# Reading a binder interface on a histidine phosphatase family protein

A tyrosine on one of the target's helices marks this binding site, with aspartates on one side of it and a proline and a valine on the other. The target is a histidine phosphatase family protein from the Bacteroidota/Chlorobiota group, possibly a single domain of it, and the binder is a helical miniprotein of 80 residues. Every structure and outcome here comes from computation, and none has been checked by experiment.

Target sequence: MIFNKKETKTLIIMRHAKSSWGDSSVSDHERGLLDKGIKRTGKIAGFIQDNGINPDLIISSTAKRALTTAKIIAKSISYEESKIKQSKNLYLSYVDDVYDELFQLDNSIDSVMIFGHNPCFTDLVNVFANKPIDNLPTSGLAVIEFKTSNWENIPVSKSKLKHLVFPSNLD

Starting binder sequence: VSQETLEKAKRLFAQKDYEGGFAVVFRALRQASKEQPGSDSPGARNYRAHQEAVAIVKENPEKAEEQARESIRLVEELLQ

Co-folded model of the target and the binder:
């Protein structure tokens, strides 16, 4: 109470919005979002606003579908688009690649929101969930709070899944 | 893994900073797993065993000292 040092880290996980299957002339990395994916992302953005979820830093996979989803969320929370960090560690990656990204963060950053892909993001949620989920859907959101002041400790820290929100749950 | 890492983990566990000690071991064994290709390499096996040790402590905090000793053994094994 007298010297409020932040004793928690918050990881906000969002899978990219529903995207086109693409025609054969567009690489996987460059696939764009479908209109219904954008609409569903808007519903999640509303949840984020209503619950006061404001990351200190947004990090996105370099894939177009992830970065576009991140830009939609950033706009909805007045996060400056130019400050979105892009990382190849979040493109078609594994949980350990996410740890590589998080362990590099300055500990003055208390909350980070990441945008990426399955199966990695489903696996990542399941590392910390009491009951595993089968699938984190497109535009699905998980918010995990860790009882630590150090990003390097999050794999071993006590954690709580504060929110697990699917777009279908907001219809 | 290194002798310096082992000493750091031991110091943290001796201070009953179990979370700090488990974190040091986690990073060391994760790096060993990356450096030793194969899902059954000694690094990969010990990394998985450490993750299990952490899970046990999260469910059973009273087992922290027991699991700290196990975590130290996992690092020592890779130094041999």
């Amino acid at each position: 109470m007298i010297f409020n040092k932040k004793e928690t880290k918050t990881l906000i996980i969002m899978r990219h919005a529903k995207s086109s299957w693409g025609d054969s002339s567009v690489s996987d990395h460059e696939r764009g979002l479908l209109d219904k994916g954008i609409k569903r992302t808007g519903k999640i953005a509303g949840f984020i606003q209503d619950n006061g979820i404001n990351p200190d830093l947004i990090i996105s996979s370099t894939a177009k579908r992830a970065l576009t989803t991140a830009k939609i969320i950033a706009k909805s929370i007045s996060y400056e688009e130019s400050k979105i960090k892009q990382s190849k560690n979040l493109y078609l990656s594994y949980v350990d690649d996410v740890y590589d990204e998080l362990f590099q963060l300055d500990n003055s950053i208390d909350s980070v929101m990441i945008f990426g892909h399955n199966p990695c993001f489903t696996d990542l949620v399941n590392v910390f969930a009491n009951k595993p989920i089968d699938n984190l859907p497109t535009s699905g959101l998980a918010v995990i709070e860790f009882k630590t002041s150090n990003w390097e400790n999050i794999p071993v820290s006590k954690s709580k899944l504060k929110h697990l929100v699917f777009p279908s749950n907001l219809d | 893994v290194s002798q310096e890492t082992l000493e750091k983990a031991k110091r943290l566990f001796a201070q009953k900073d179990y979370e700090g000690g488990f974190a040091v071991v986690f990073r060391a064994l994760r790096q060993a797993s990356k450096e030793q290709p194969g899902s059954d390499s000694p690094g990969a096996r010990n990394y998985r065993a450490h993750q299990e040790a952490v899970a046990i402590v999260k469910e059973n905090p009273e087992k922290a000292e027991e699991q700290a000793r196990e975590s130290i053994r996992l690092v020592e094994e890779l130094l041999q």

The tyrosine is target Y99, and the binder faces it with its second and third helices. Each trial makes one or more substitutions in the working design, the best binder so far, and is judged against it.

## Trial 1: R30H+V54W

True or false: the R30H+V54W variant is predicted to bind less tightly than the working design. True, and by a wide margin.

Binder R30, on helix 2, forms salt bridges with target D96 and D100 and a hydrogen bond to the D96 backbone. Binder V54, on helix 3, rests against target V156. The variant has no reliable bound structure. Histidine is shorter than arginine and mostly uncharged, and tryptophan may crowd V156, but either could be responsible. Both are dropped.

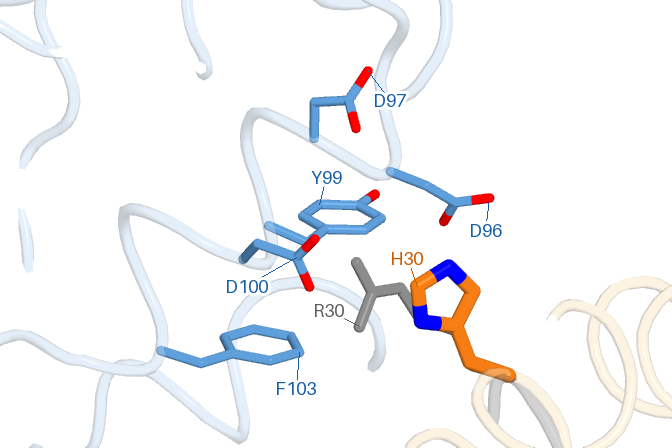
R30H, with the variant overlaid on the earlier design's pose near target D96, Y99 and D100; the old side chain is gray, the new one orange and the target's residues blue. Each close-up shows one of several predicted models, with close polar atoms joined by dashes; the text counts only contacts that most of the models share.

## Trial 2: G20Q+F22M

What happens to binding if we go with G20Q+F22M? It is predicted to improve.

Both positions lie on binder helix 2. G20 has no lasting contact with the target, while Q20 just grazes target N153. M22 leans on target V156, as F22 did. Such similar contacts hardly explain the gain. Replacing glycine may steady the helix, but the trial cannot separate the two substitutions. Both enter the working design.

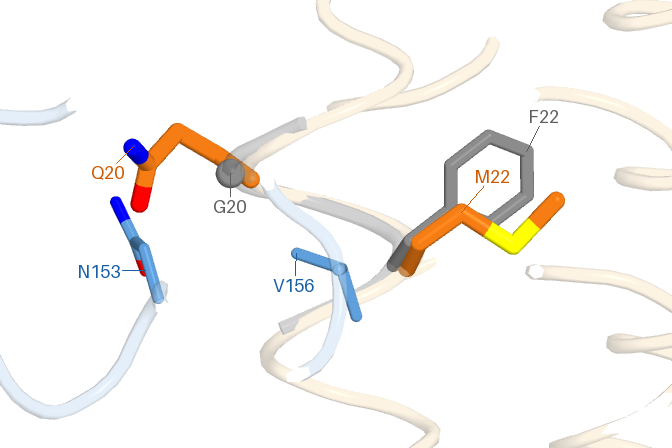
G20Q+F22M beside target N153 and V156.

## Trial 3: Q3E+K8R

Can you say what Q3E+K8R does to the interaction with the target? Nothing notable; the modelled interaction holds.

These residues belong to binder helix 1, and neither makes steady contact with the target before or after. The added negative charge and the exchange of one basic side chain for another are probably too remote to matter. Neither is kept.

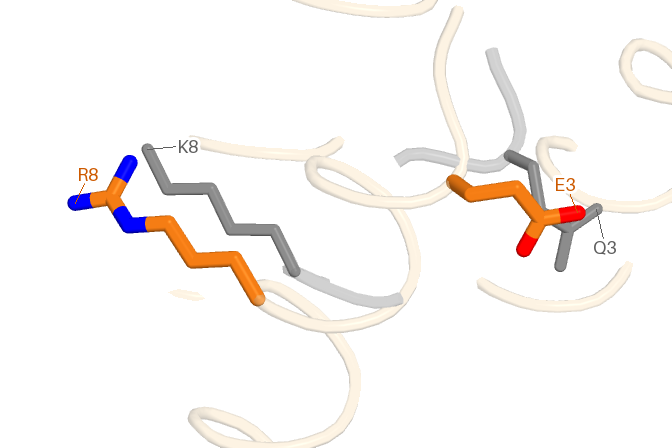
Q3E+K8R, with no target residue near enough to be drawn.

## Trial 4: A68S

True or false: the A68S variant is expected to bind less tightly than the working design. False; predicted binding is roughly equal.

Binder position 68 is on helix 4, and neither alanine nor serine engages the target from there. The extra hydroxyl seems tolerated but gains nothing, so A68 stays.

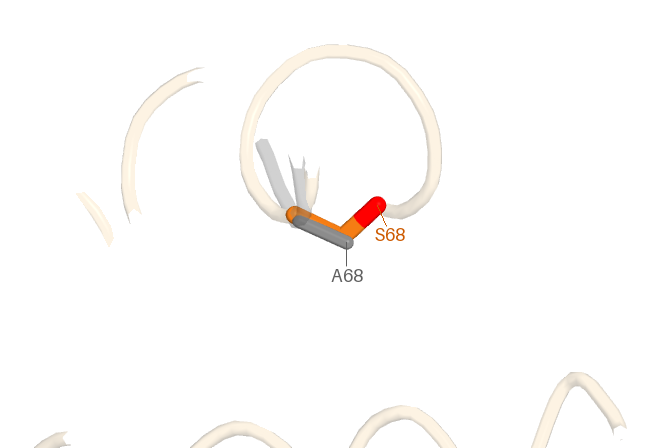
A68S, with no target residue close enough to appear.

## Trial 5: K34W

What becomes of binding with K34W? It is predicted to get much weaker.

Binder K34, on helix 2, makes a salt bridge with target D100. With tryptophan there, no dependable pose emerges. The likely trouble is twofold: the positive charge is gone, and a large, rigid ring stands beside an acidic group that favors polar company. The working design keeps K34.

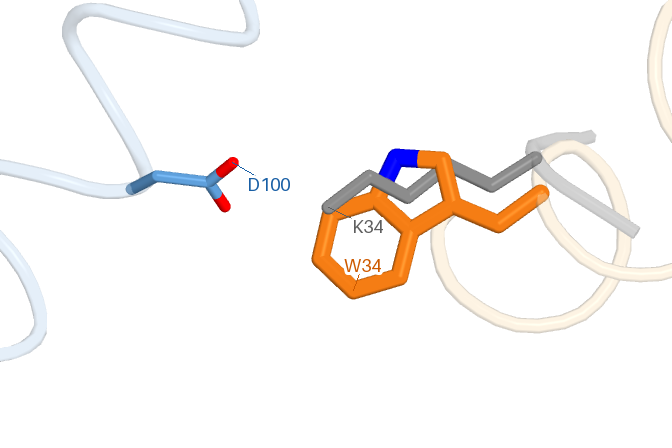
K34W next to target D100.

## Trial 6: K8R+V54I

What does K8R+V54I do to the interaction? Very little, according to the prediction.

Binder R8 remains out of contact, and I54 meets target V156 as valine did. Elsewhere, binder F26 loses its contact with V156 and binder R27 its salt bridge to target E152, at no clear overall cost. Position 54 appears to have room for a slightly larger branched side chain, but the pair is not adopted.

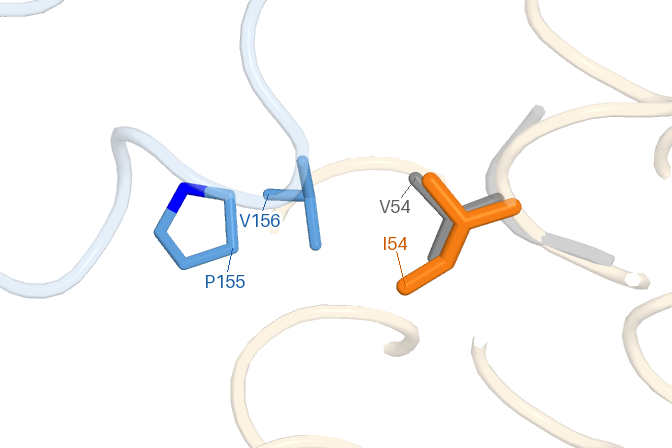
V54I beside target P155 and V156.

## Trial 7: R30M

True or false: the R30M variant is predicted to bind less tightly than the working design. False; it is predicted to bind far more tightly.

In the working design, binder R30 pairs with target D96 and D100, hydrogen-bonds to the D96 backbone and lies against Y99. Methionine gives up the polar interactions and nestles against D96, Y99 and F103.

The acidic residues make arginine look like the natural partner, but the aromatic rings offer a nonpolar surface too. A flexible, uncharged chain can probably cover that surface without the cost of stripping water from a charged group. R30M joins the working design.

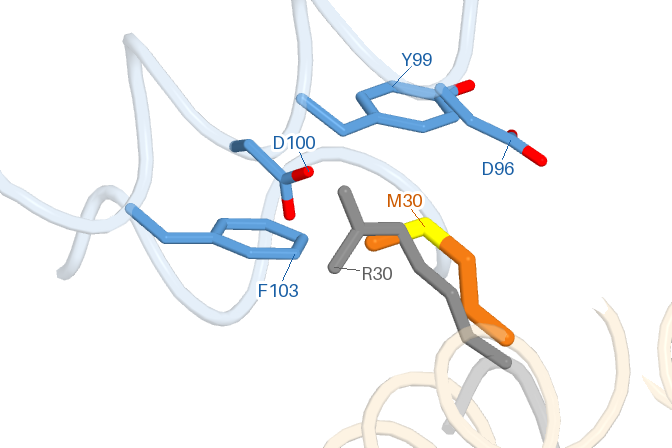
R30M among target D96, Y99, D100 and F103.

## Trial 8: K34Q

What happens to binding if we choose K34Q? The prediction is that it gets weaker.

Binder Q34 still reaches target D100, but a neutral hydrogen bond replaces the lysine's salt bridge. Since glutamine is polar and flexible, this points to the charge itself as useful here, in contrast to position 30 one helical turn away. K34 is retained.

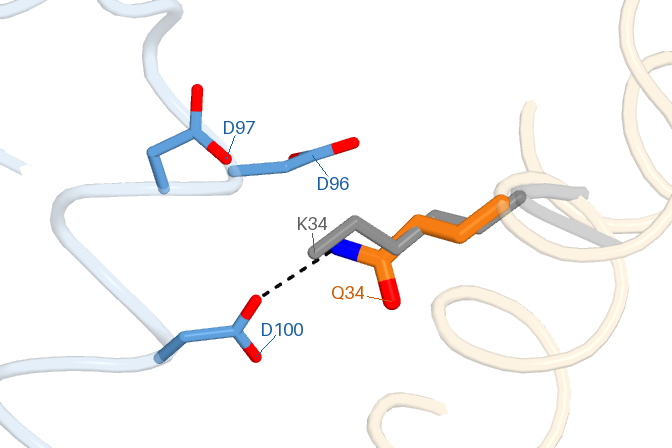
K34Q near target D96, D97 and D100.

## Trial 9: R27M+K58I

How does R27M+K58I affect the interaction with the target? Its computed strength is about the same.

Binder R27, on helix 2, lies against target F103 and E152, with a salt bridge to E152 and a hydrogen bond to its backbone. M27 keeps only the packing. On helix 3, binder K58 touches target V156 and hydrogen-bonds to the P155 backbone, whereas I58 loses that bond and spreads over V156, S157 and K158. Binder E19 also stops pressing against S157.

Nonpolar contact may compensate for the lost polar bonds, or the two substitutions may offset each other. Neither is carried forward.

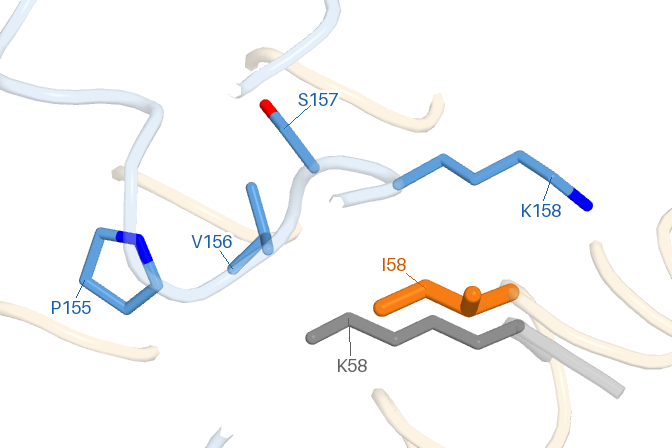
K58I alongside target P155, V156, S157 and K158.

## Trial 10: Q20A+F26R

True or false: the Q20A+F26R variant is expected to bind less tightly than the working design. True; the predicted loss is large.

Binder Q20 only skims target N150 and N153, while F26, in the middle of the helix 2 binding face, sits against Y99, P155 and V156. The variant cannot be placed on the target with confidence. Putting a charge into that nonpolar patch is the likelier cause, although Q20A may contribute. Both are discarded.

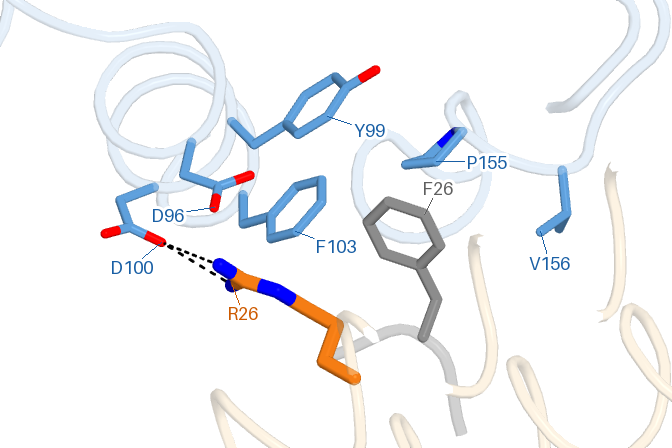
F26R with surrounding target residues, including Y99, F103, P155 and V156.

## Trial 11: Y47D

Where does Y47D leave binding? Much weaker, by prediction.

Binder Y47, on helix 3, rests on target D96 and hydrogen-bonds to it. Aspartate removes both interactions and brings a negative charge close to D96, so repulsion probably compounds the loss. Binder K34 picks up a contact with D96, and E19 loses its packing against target S157. The working design keeps Y47.

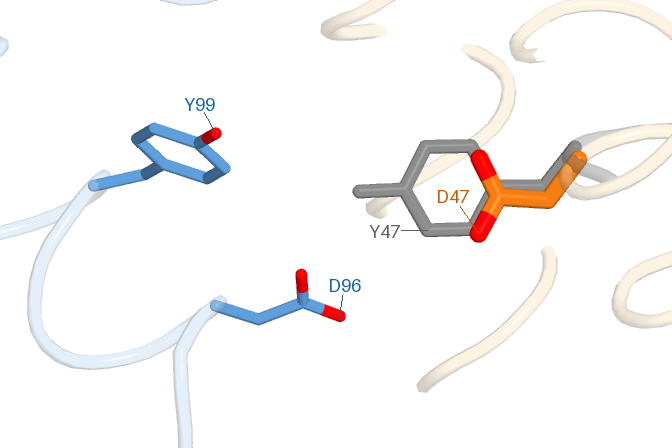
Y47D near target D96 and Y99.

## Trial 12: F26I+V54S

Can you say what F26I+V54S does to the interaction? It is predicted to loosen it greatly.

Binder F26 covers target Y99, P155 and V156, and binder V54 also leans on V156. The variant yields no trustworthy complex. Isoleucine is nonpolar but lacks the broad ring, and serine is small and polar, so both may leave this patch poorly covered. Their shares are unknown, and neither is kept.

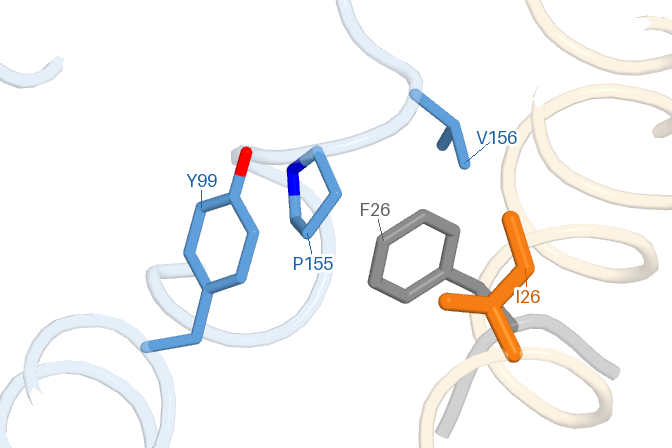
F26I, with the variant overlaid on the earlier design's pose near target Y99, P155 and V156.

## Trial 13: Q20K+M30Y

True or false: the Q20K+M30Y variant is predicted to bind less tightly than the working design. True, and the drop is steep.

Binder K20 stays at the fringe, brushing target N153. Y30 still touches target D96 and gains hydrogen bonds to its backbone and to D100, but loses the methionine's contacts with Y99 and F103. As with arginine here, polar bonds seem a poor exchange for a close nonpolar fit, though an effect of Q20K cannot be excluded. Q20 and M30 stay.

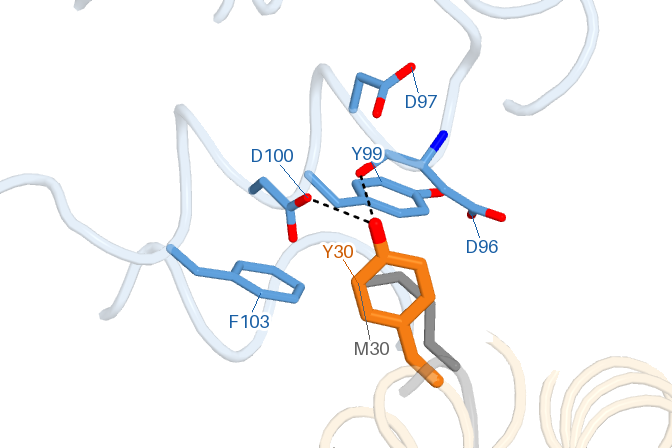
M30Y among target D96, Y99, D100 and F103.

## Trial 14: F26Y+R27Y

What happens to binding with F26Y+R27Y? It is expected to weaken sharply.

Binder Y26 meets target Y99, P155 and V156 just as phenylalanine does. Y27 keeps contact with target F103 but loses every link to E152, while binder Q31 gains a hydrogen bond to D100.

The lost salt bridge alone is an unconvincing explanation, since the variant containing R27M does well without it. The new hydroxyl at 26 may be poorly accommodated, or the ring at 27 may fit badly. Neither substitution is adopted.

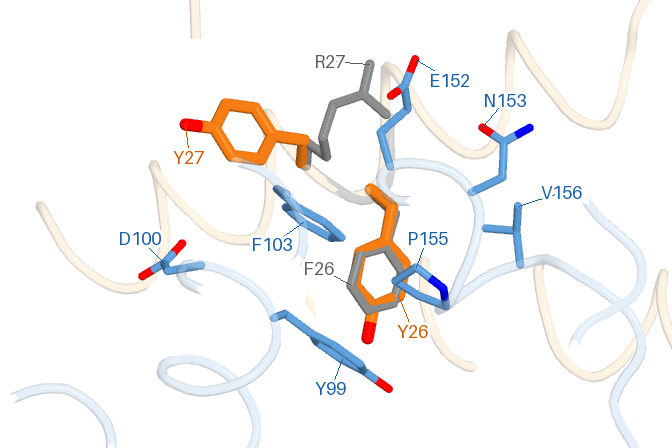
F26Y+R27Y facing target Y99, F103, E152, P155 and V156.

## Trial 15: Q20N+M22F

What does Q20N+M22F do to the interaction with the target? Nothing much; the modelled interaction holds.

Binder N20 forms a hydrogen bond to target N153, which glutamine only brushed, and binder E19 gains one to the same residue. F22 takes over the methionine's contact with target V156.

Restoring phenylalanine without a net penalty hints that the gain in trial 2 owes more to replacing glycine, though the new hydrogen bonds could mask a loss. The working design keeps Q20 and M22.

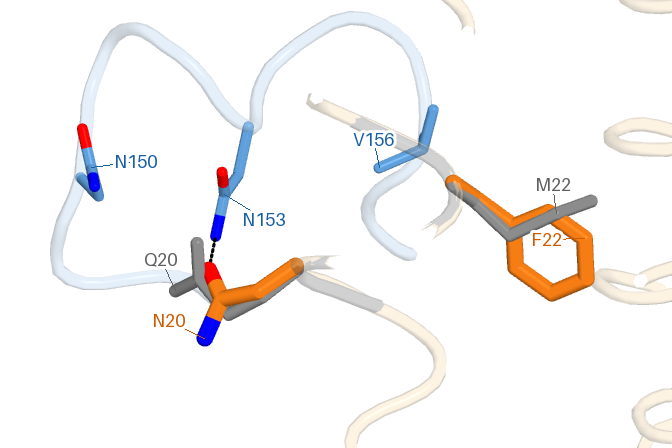
Q20N+M22F near target N150, N153 and V156.

## Trial 16: E19F

True or false: the E19F variant is expected to bind less tightly than the working design. True, it is predicted to bind less tightly.

Binder E19, on helix 2, touches and hydrogen-bonds to S157 in a target loop. F19 lies against target V156 instead. Binder A23 also gains contact with V156, while M22 and F26 lose theirs. The ring seems to sacrifice a polar bond and disturb existing packing, so E19 stays.

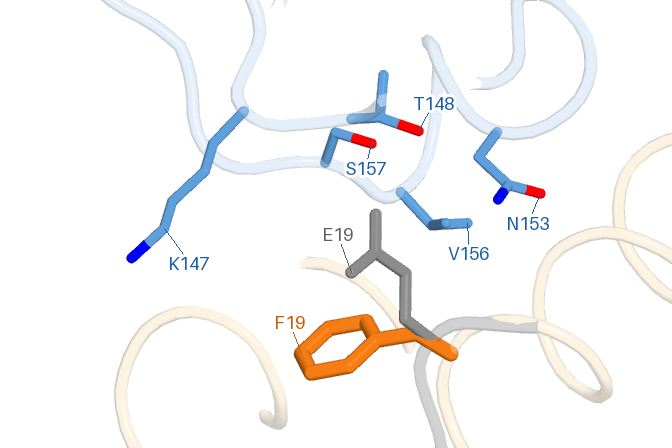
E19F near target N153, V156 and S157.

## Trial 17: F26A

What happens to binding if we go with F26A? It gets far weaker in the prediction.

Alanine removes the binder ring that spans target Y99, P155 and V156, and no credible bound pose remains. This substitution comes alone, so it shows directly how much the modelled complex depends on position 26, probably because a methyl group leaves the patch uncovered. F26 is retained.

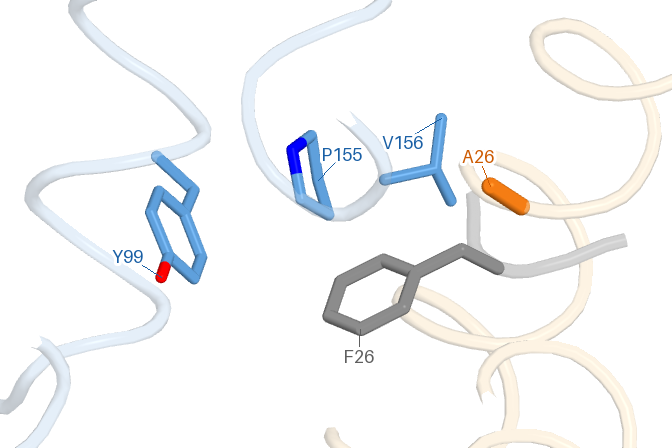
F26A opposite target Y99, P155 and V156.

## Trial 18: K34L

How does K34L change the interaction? It is predicted to loosen it.

Binder L34 makes only glancing contact with target D100 and cannot form the lysine's salt bridge. Tryptophan, glutamine and leucine differ widely, yet all lack a positive charge and all do worse here, which suggests that the charge is what counts. K34 stays.

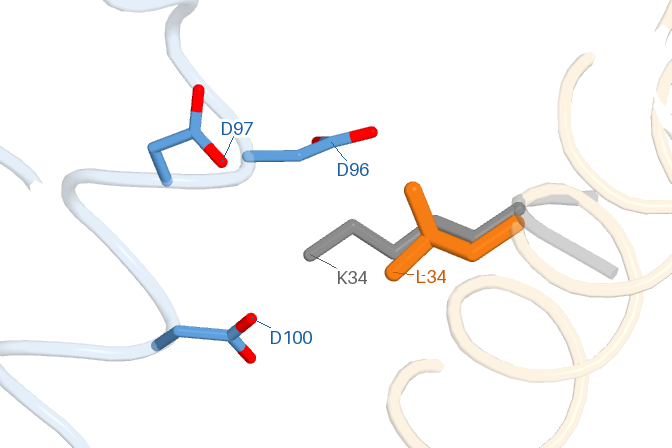
K34L near target D96, D97 and D100.

## The resulting design

The best design overall is the working design from trial 7, carrying G20Q+F22M+R30M. It is predicted to bind far better than the starting binder, and its interface is modelled with confidence.

Final binder sequence: VSQETLEKAKRLFAQKDYEQGMAVVFRALMQASKEQPGSDSPGARNYRAHQEAVAIVKENPEKAEEQARESIRLVEELLQ

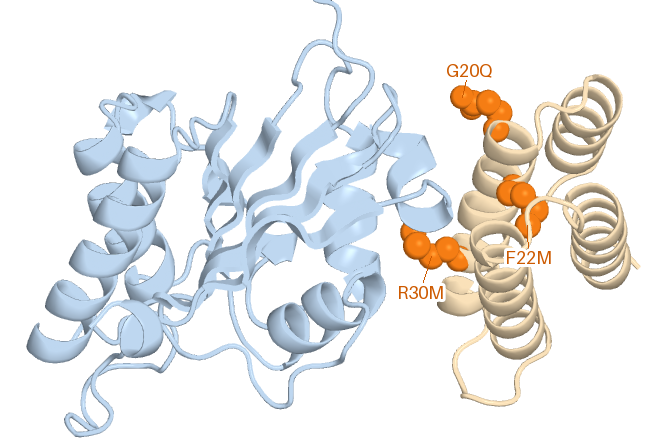
The whole final complex, with the target pale blue, the binder pale orange and the side chains that differ from the start shown as orange spheres.

## What this target wants from a binder

The predictions favor a nonpolar center on binder helix 2: phenylalanine at 26 against target Y99, P155 and V156, and flexible methionine at 30 against D96, Y99 and F103. Around target V156, they accept methionine or phenylalanine at binder position 22 and valine or isoleucine at 54.

At the edges, they favor a positive charge at binder 34 for target D100, tyrosine at 47 for D96 and glutamate at 19 for S157. Glutamine or asparagine suits binder 20, beside target N153. Binder R27 and K58 make polar bonds to E152 and P155, but can be exchanged together for methionine and isoleucine with little predicted effect. The substitutions tried on helices 1 and 4 make no clear difference.

The predictions argue against removing the ring at 26, keeping arginine at 30, neutralizing 34, putting an acid at 47 or placing phenylalanine at 19. Other replacements at 26, histidine or tyrosine at 30, tyrosine at 27, and tryptophan or serine at 54 also warrant caution, although each appears only alongside another substitution.